Q: The target is a sigma 54-interacting transcriptional regulator from Gammaproteobacteria: MPAQKVEKRAVVYGDPRTAELFQLATRVARSEATVMVTGPSGTGKEVLARYIHDHSSRAEQAFVAINCAAIPENMLEATLFGYEKGAFTGAVQGCPGKFEQAQGGTLLLDEITEMDLGLQAKLLRVLQEKEVERLGSRKMIPLDVRVIATSNRDLKKAVQDGLF

The starting binder is a nanobody, numbered sequentially like the target: QVQLQESGGGLVQAGDSLRLSCAASGRTDSIIIMGWFRQAPGKEREFVAGINLYFGITHYADFVKGRFTISRDNVKNTVYLQMNSLKPEDTAVYYCAAITYTSPSGRKGEFDYWGQGTQVTVSS

In silico complex, binder last:
Amino acid sequence: MPAQKVEKRAVVYGDPRTAELFQLATRVARSEATVMVTGPSGTGKEVLARYIHDHSSRAEQAFVAINCAAIPENMLEATLFGYEKGAFTGAVQGCPGKFEQAQGGTLLLDEITEMDLGLQAKLLRVLQEKEVERLGSRKMIPLDVRVIATSNRDLKKAVQDGLF
Amino acid sequence: QVQLQESGGGLVQAGDSLRLSCAASGRTDSIIIMGWFRQAPGKEREFVAGINLYFGITHYADFVKGRFTISRDNVKNTVYLQMNSLKPEDTAVYYCAAITYTSPSGRKGEFDYWGQGTQVTVSS
């Protein structure tokens, strides 16, 4: 099969406390698009992400969050995608990843700029293919998970570079 | 499936600036990350900078130290490497590279496609 088209994404940025931003967030919430929330630290991006979930078709489903900056880089992959017994030294039991925990619901990837490029590539394949493979397993697990990501990226620079 | 073509290399003096371009063609809708590597004579190829085309997130090697900036054109399949304050040790062949959704399963997270390279020479 040829590769699927890249999943559509929506970008939400600005001060999360404004009524205009929440109106935009409400419109975005109705779609199934992956959402990118940007803005300075401490501006309530997680609150906005929760708001988007609460106003989506998945409002009654799981809302699972992971802070990419709070998990050591060498453990982040195993945390996101899960692993089977024996996948690495210390893997004494299998463990489902955050994607599996969020099945049917929403996964918040907080501070995704802390994720290295290789892991970002694996993440995007999961988003495109709608399936995940645990570390140490070749079995693909079908996913139905909406993703919201956050970043502290400079909004002025991003606009000037034509990212949005 | 994907072809990458670098341009913008050349001979410059220490302290000068240079802007490299990498144009992608073919199955460009499959590209998820684009990046720059370099290889000086007798040395191994090393990562310089990369950009996630979906989220717009950039990464830089430590030796860049704020001197280089990777960027992209939203309406074109082109990425740029702006190199400022060039030093003789930046002399190398610079390669554009890409990661696609079609990467072999055994090499997840690895760059699959490479350009032919463009020479950058910085004289003292």
């Amino acid at each position: 099969m040829p590769a699927q088209k890249v999943e559509k994404r929506a970008v939400v940025y600005g001060d999360p406390r404004t009524a205009e931003l929440f109106q935009l967030a409400t419109r975005v919430a109705r779609s199934e698009a992956t959402v990118m929330v940007t803005g300075p630290s401490g501006t309530g991006k997680e609150v906005l992400a929760r708001y988007i979930h609460d106003h989506s078709s998945r409002a009654e489903q799981a809302f699972v969050a992971i802070n990419c900056a709070a998990i050591p880089e060498n453990m982040l992959e195993a945390t996101l995608f899960g692993y089977e017994k024996g996948a690495f030294t210390g893997a004494v039991q299998g463990c489902p990843g955050k994607f599996e925990q969020a099945q049917g619901g929403t996964l918040l990837l907080d501070e995704i700029t802390e994720m290295d490029l290789g892991l970002q590539a694996k993440l995007l394949r999961v988003l495109q293919e709608k399936e995940v493979e645990r570390l140490g397993s070749r079995k693909m697990i079908p996913l139905d998970v909406r993703v919201i990501a956050t970043s502290n990226r400079d909004l002025k620079k991003a606009v000037q570079d034509g990212l949005f | 499936q994907v072809q990458l073509q670098e341009s913008g290399g050349g001979l410059v003096q220490a302290g000068d600036s240079l802007r490299l371009s990498c144009a992608a063609s073919g199955r460009t809708d499959s590209i998820i990350i684009m990046g720059w590597f370099r290889q000086a004579p007798g040395k191994e190829r090393e990562f310089v900078a990369g950009i996630n085309l979906y989220f717009g997130i950039t990464h830089y090697a430590d030796f860049v130290k704020g001197r280089f900036t990777i960027s992209r054109d939203n309406v074109k399949n082109t990425v740029y490497l702006q190199m400022n304050s060039l030093k003789p040790e930046d002399t190398a062949v610079y390669y554009c590279a890409a990661i696609t959704y079609t990467s072999p399963s055994g090499r997840k997270g690895e760059f699959d496609y490479w350009g032919q390279g463009t020479q950058v020479t910085v004289s003292s």

Where do they meet?

A: Mainly along the target's helical stretch from Leu117 to Gln128. The binder's CDR1 lies against it, CDR3 reaches target Arg125 and Gln128, and CDR2 extends toward target Met36, Ile112 and the N-terminal loop. All structures and binding changes here are computed, and none is confirmed by measurement. Each variant is compared with the working design, the best so far.

Q: Which way does predicted binding move with binder Asp29 to Ser?

A: Neither way, so the working design stays. This CDR1 aspartate only grazes target Val6, and serine makes no lasting contact. Binder Asn74 loses touch with target Gly162, apparently at little cost.

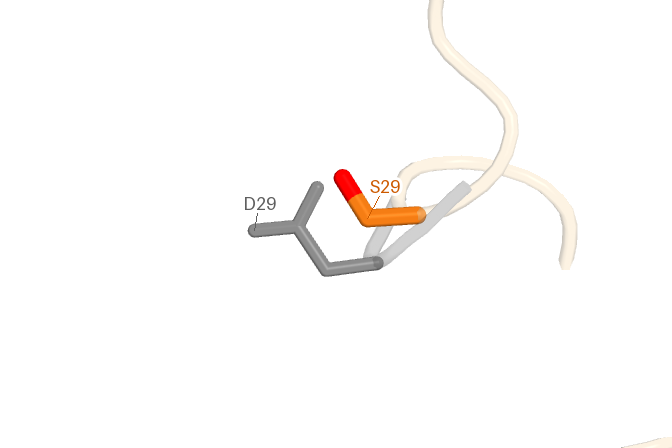
Asp29 to Ser, with no target residue near enough to draw; close-ups show old side chains in gray, new ones in orange and target residues in blue. In every panel, a dashed line is a polar contact in that particular model; the description keeps to bonds found in a majority of the models.

Q: A colleague expects poorer binding from Tyr54 to Glu, Tyr101 to Leu and Lys108 to Ser together. Do the predictions agree?

A: They do, and the variant is dropped. In CDR2, Tyr54 touches target Val6, Arg9 and Leu124 and hydrogen-bonds to the N-terminal loop's backbone. In CDR3, Tyr101 meets target Arg125 and Gln128, while Lys108 is peripheral. The variant cannot be placed reliably. Glutamate may suit that partly oily patch badly, but no change is isolated.

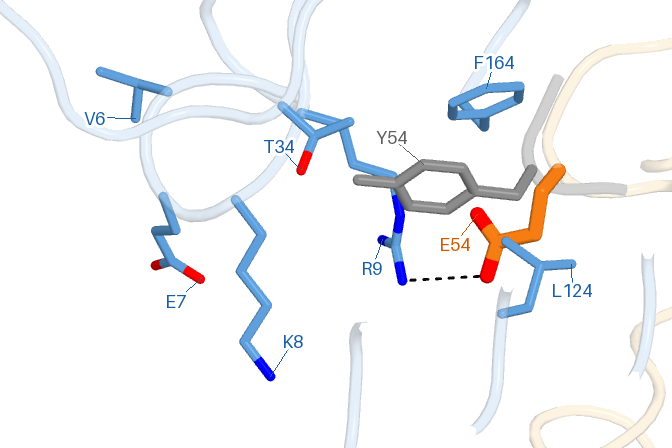
Tyr54 to Glu, with target Val6, Glu7, Lys8, Arg9 and Leu124.

Q: Is Ile57 to Val a predicted improvement?

A: No, a step backward, and it is not kept. This CDR2 isoleucine rests against target Ile112 and Thr113. With valine the binding arrangement becomes uncertain, suggesting that even one carbon of nonpolar reach matters here.

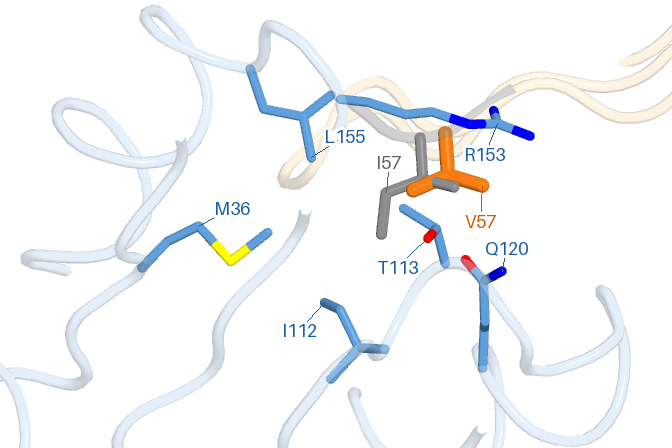
Ile57 to Val, with target Met36, Ile112, Thr113 and Gln120.

Q: Could Ile57 to Val with Asp29 to Leu and Ser103 to Ala give a tighter modelled hold?

A: No, a looser one, again without a dependable pose, so it is discarded. Asp29 and CDR3's Ser103 only brush target Val6 and Arg125 respectively. Valine alone already does harm, so the other changes evidently fail to rescue it.

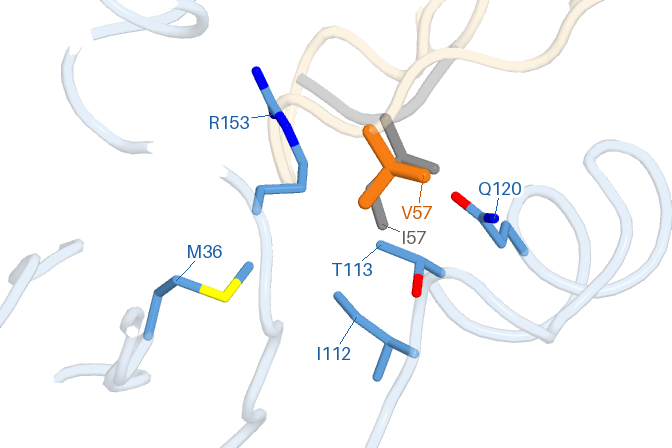
Ile57 to Val in the triple variant, with target Ile112, Thr113 and Gln120.

Q: True or false: Arg27 to Ile, Tyr101 to Gln and Thr102 to Met would cost predicted binding.

A: True, and the working design stands. CDR1's Arg27 skims target Pro2 and Thr102 has no stable partner, so losing Tyr101's ring against target Arg125 and Gln128 is a plausible cause. With three changes and no trustworthy placement, that remains a guess.

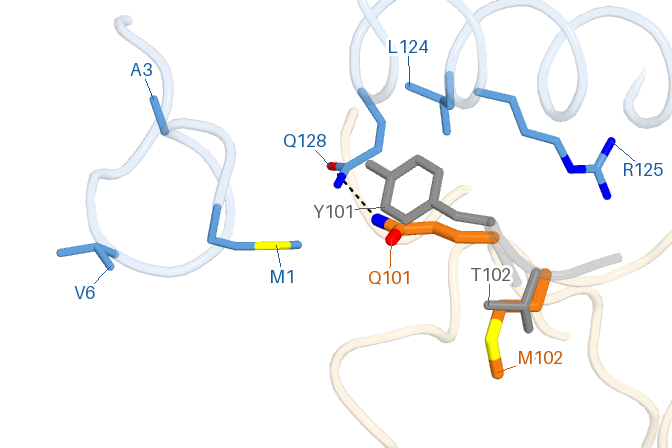
Tyr101 to Gln and Thr102 to Met, with target Val6, Leu124, Arg125 and Gln128.

Q: What direction does computed binding take with Leu53 to Gln and Tyr54 to Glu?

A: Downward, so neither is kept. Leu53 makes no regular target contact, whereas Tyr54 covers target Val6 and Leu124. Both variants carrying Glu54 lack a clear pose, which hints that charge is unwelcome there, though it never appears alone.

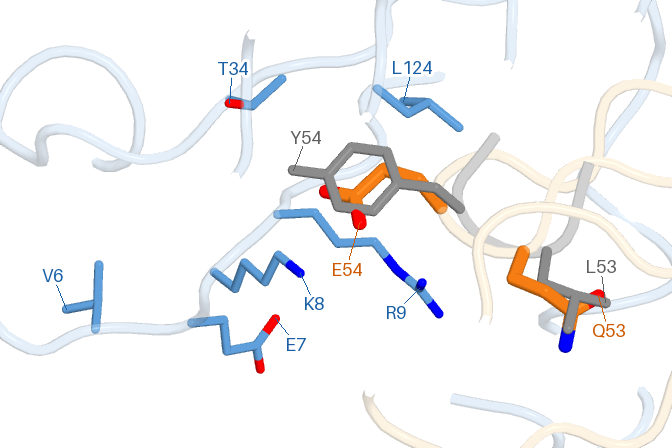
Leu53 to Gln and Tyr54 to Glu, with target Val6, Arg9, Thr34 and Leu124.

Q: My colleague expects Thr58 to Trp to bind more poorly. Is that the prediction?

A: No, it is predicted to bind far more strongly, and becomes the working design. This CDR2 threonine has no consistent contact. Tryptophan lies against target Arg153 and adds a hydrogen bond through the backbone. Binder Phe55 also gains target Leu123, and binder Ile57 gains target Gln120, although Asn74 lets go of target Gly162. The broad ring probably extends the interface and helps seat the loop.

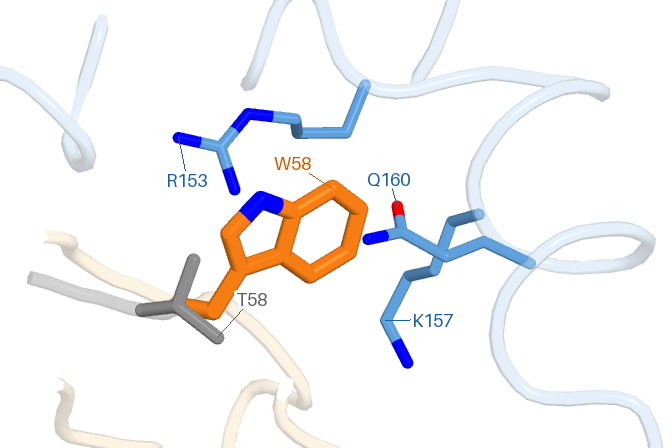
Thr58 to Trp, with target Arg153, Lys157 and Gln160.

Q: Do Phe55 to Trp, Tyr101 to Leu and Gly109 to Gln improve on that in the predictions?

A: Yes, and all three carry forward. Trp55 occupies much the same hydrophobic patch as phenylalanine, around target Met36, Ile112 and Leu124. Leu101 gives up tyrosine's contacts with target Lys5 and Val6 but gains Arg125, including a backbone hydrogen bond. Where CDR3's glycine hardly reaches target Gly118, Gln109 touches Gly118 and Lys122 and hydrogen-bonds to target Glu77. Binder Lys108 and Asp112 also engage target Arg125, the aspartate through a salt bridge. The credit cannot be divided.

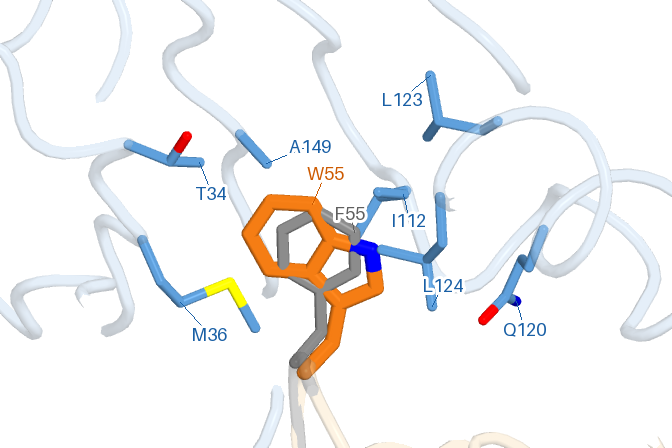
Phe55 to Trp, with target Met36, Ile112, Leu123 and Leu124.

Q: Could Leu101 to Trp with Arg107 to Ile tighten the predicted hold?

A: No, it is far looser, and both are rejected. Trp101 reaches target Gln4, Lys5 and Val6 but loses leucine's contact and backbone bond with target Arg125. Position 107 stays marginal, while binder Asn52 and Ile57 lose packing against target Gln120. The bulky ring may draw CDR3 off the helix.

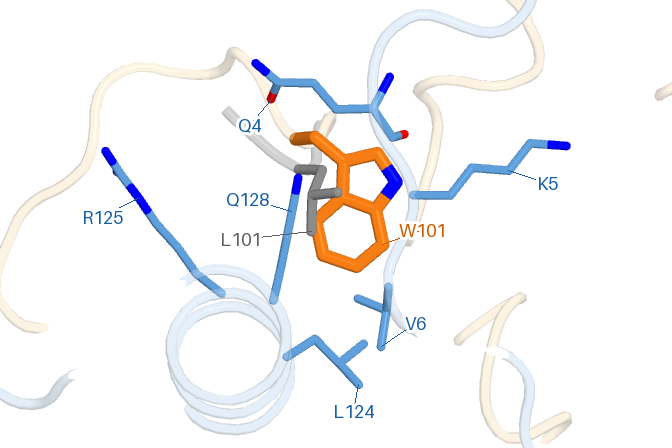
Leu101 to Trp, with target Gln4, Lys5, Val6, Arg125 and Gln128.

Q: True or false: Ile51 to Thr, Leu53 to Ser and Ser103 to Tyr would sacrifice modelled binding.

A: True, a great deal, so none is kept. Thr51 still meets target Leu163, Ser53 comes faintly into contact, and Tyr103 leans more fully on target Arg125. Yet binder His59 and Lys108 lose their hydrogen bonds to target Met115 and Arg125 respectively. Perhaps two polar replacements unsettle CDR2, or the tyrosine displaces CDR3.

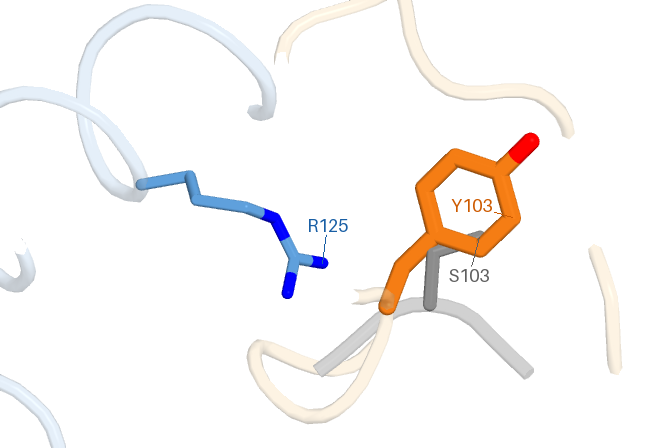
Ser103 to Tyr, with target Arg125.

Q: How does predicted binding respond to Leu53 to Val alone?

A: It deteriorates, and leucine stays. Neither side chain holds a target contact, but the binder shifts, gaining some contacts while losing those of Ile33 with target Ala121 and Ile51 with target Leu163. Leu53 may support the loop's shape; direct contacts don't explain the result.

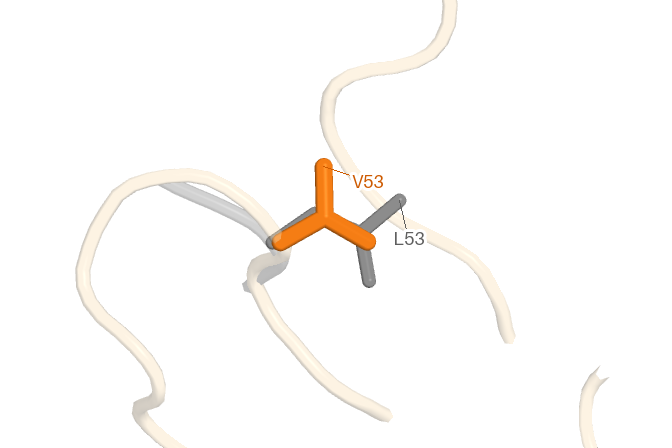
Leu53 to Val, with no target residue near enough to draw.

Q: Is my colleague right to expect weaker computed binding from Ile32 to Leu with Tyr54 to Ile?

A: No, it comes out stronger, giving a new working design. CDR1's Leu32 keeps target Ala121 and Leu124 and adds Val6. Ile54 retains target Val6 and Leu124 while giving up Arg9. Binder Trp55 gains target Leu123 and Leu127, and binder Ile57 gains target Leu155, though a few other contacts lapse. The aliphatic pair may let CDR2 settle deeper. Position 54 evidently needs no ring in this setting.

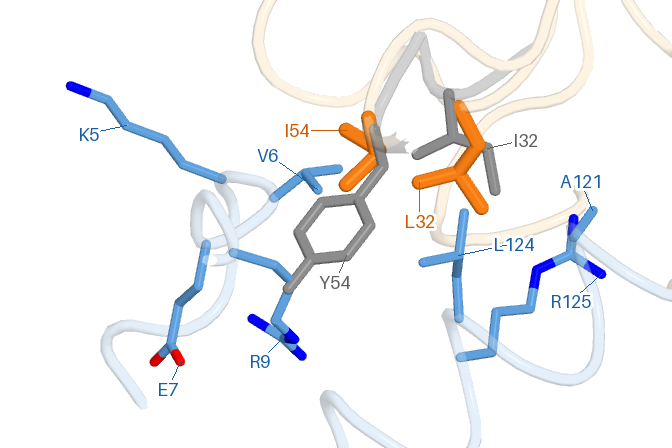
Ile32 to Leu and Tyr54 to Ile, with target Val6, Arg9, Ala121 and Leu124.

Q: Is Ile33 to Val with Asn52 to Gln a predicted advance?

A: No, a setback, and it is set aside. Val33 still touches target Leu117. Gln52 preserves asparagine's hydrogen bond to target Gln120 and additionally reaches target Leu124, but binder Ile54 loses target Val6. The longer amide may crowd its CDR2 neighbours.

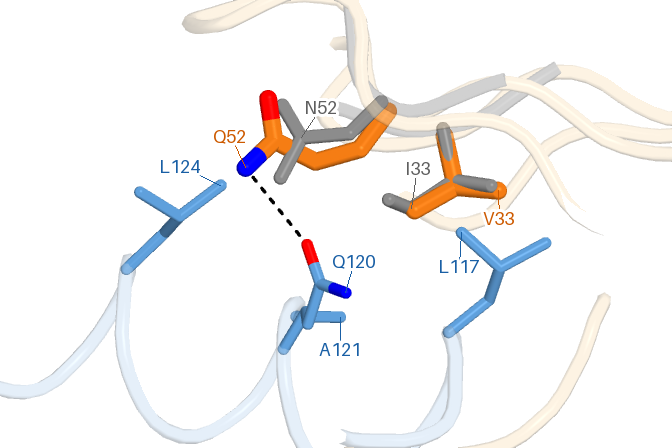
Ile33 to Val and Asn52 to Gln, with target Leu117, Gln120, Ala121 and Leu124.

Q: Could Asn52 to Gln alone give a firmer modelled grip?

A: No, a much looser one, so asparagine remains. The bond to target Gln120 survives, but as glutamine meets target Leu124, binder Trp55 loses target Leu123, Leu124 and Leu127. The extra length seems to disturb more valuable packing. Why the loss is milder alongside Val33 is unclear.

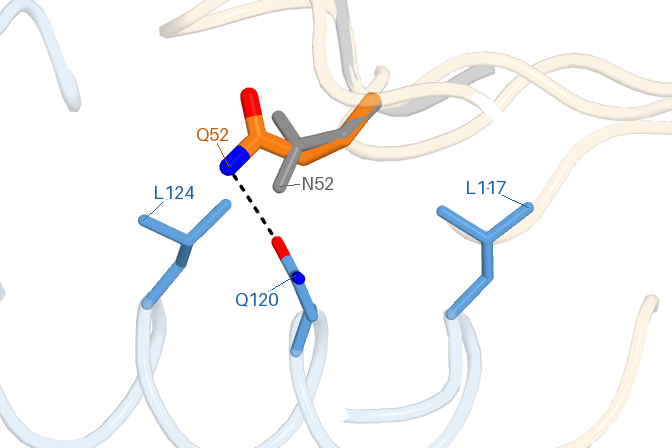
Asn52 to Gln, with target Leu117, Gln120 and Leu124.

Q: True or false: Leu101 to Tyr with Gln109 to Leu would lower predicted binding.

A: True, and both are left behind. The binder shifts, and Tyr101 hydrogen-bonds to target Glu129 while losing target Val6 and Arg125. Leu109 touches target Leu117 and Gly118 but cannot make glutamine's hydrogen bonds to target Glu77 and the Leu119 backbone. Binder Lys108 also releases target Arg125. Either change could be responsible.

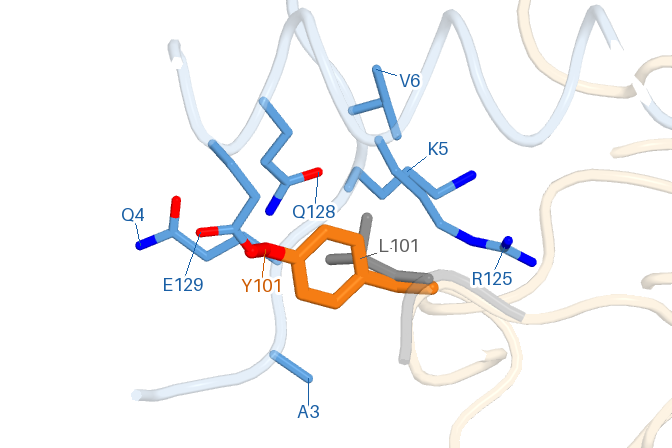
Leu101 to Tyr, with target Val6, Arg125, Gln128 and Glu129.

Q: Where does computed binding go with Ile33 to Gly and Trp55 to Tyr?

A: Sharply down, with no credible placement, so the working design holds. Glycine removes the side chain covering target Leu117. Tyrosine offers a smaller ring and a polar hydroxyl to the oily patch of target Met36, Ile112, Leu123, Leu124 and Leu127. Both could plausibly hurt.

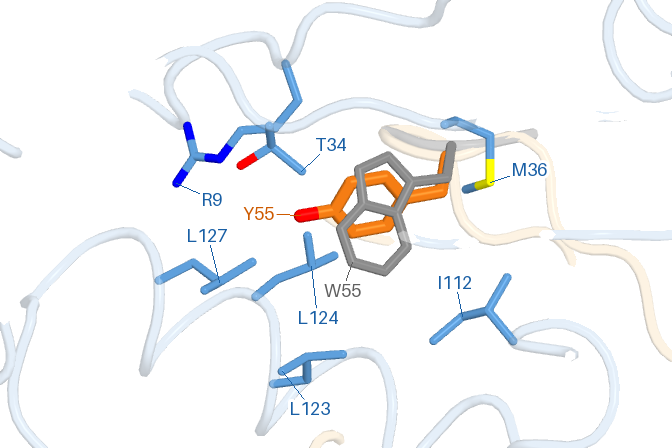
Trp55 to Tyr, laid onto the earlier design's pose, with target Met36, Ile112, Leu123, Leu124 and Leu127.

Q: My colleague expects Gly56 to Asp, Pro104 to Ala and Lys108 to Ser to weaken binding. Do the predictions concur?

A: No, predicted binding is comparable, and the working design is unchanged. Asp56 gains a backbone hydrogen bond to target Arg153 while binder Trp58 loses one, and contacts with target Leu155 fade. Position 104 stays clear of the target. Ser108 keeps the bond to target Arg125, which uses the binder's backbone and so needs no lysine.

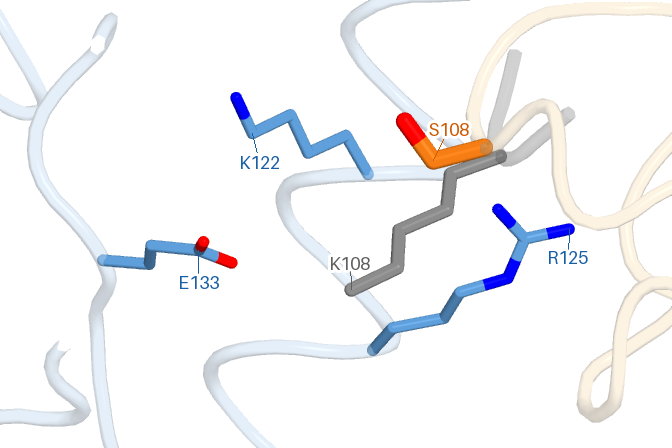
Lys108 to Ser, with target Lys122, Arg125 and Glu133.

Q: Which design is best overall?

A: The one carrying Leu32, Ile54, Trp55, Trp58, Leu101 and Gln109. It is predicted to bind far better than the start, with a confidently modelled interface: QVQLQESGGGLVQAGDSLRLSCAASGRTDSILIMGWFRQAPGKEREFVAGINLIWGIWHYADFVKGRFTISRDNVKNTVYLQMNSLKPEDTAVYYCAAITLTSPSGRKQEFDYWGQGTQVTVSS

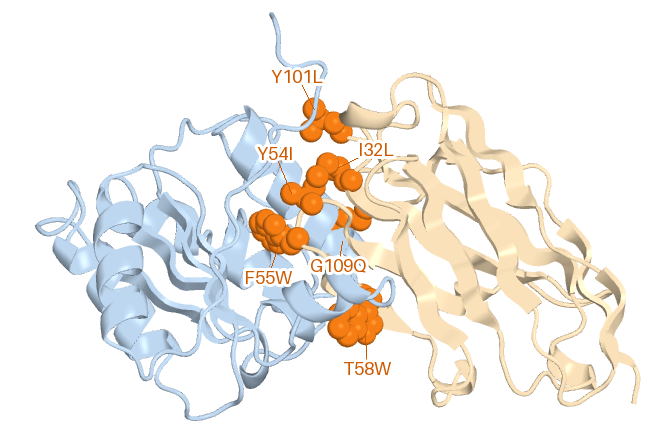
The final complex, with the target pale blue, the binder pale orange and changed side chains as orange spheres.

Q: What does this target want from a binder?

A: The predictions favor a hydrophobic core: a large aromatic at binder position 55 against target Met36, Ile112, Leu123, Leu124 and Leu127, with aliphatic residues at 32 and 54 covering target Val6 and Leu124. Binder Ile33 covers target Leu117, and Ile57 meets target Ile112. Trp58, the clearest single gain, extends the interface to target Arg153, Leu155 and Phe164.

Around that core, they favor a short amide at binder 52 for target Gln120, His59 bonding to the target backbone, and Gln109 for target Glu77. Leucine at 101 accompanies CDR3 backbone bonds to target Arg125.

They disfavor lengthening Asn52 or shortening Ile57 or Leu53. Less certainly, since these come in combinations, they disfavor glutamate at 54, glycine at 33, tyrosine at 55, aromatics at 101 and leucine at 109.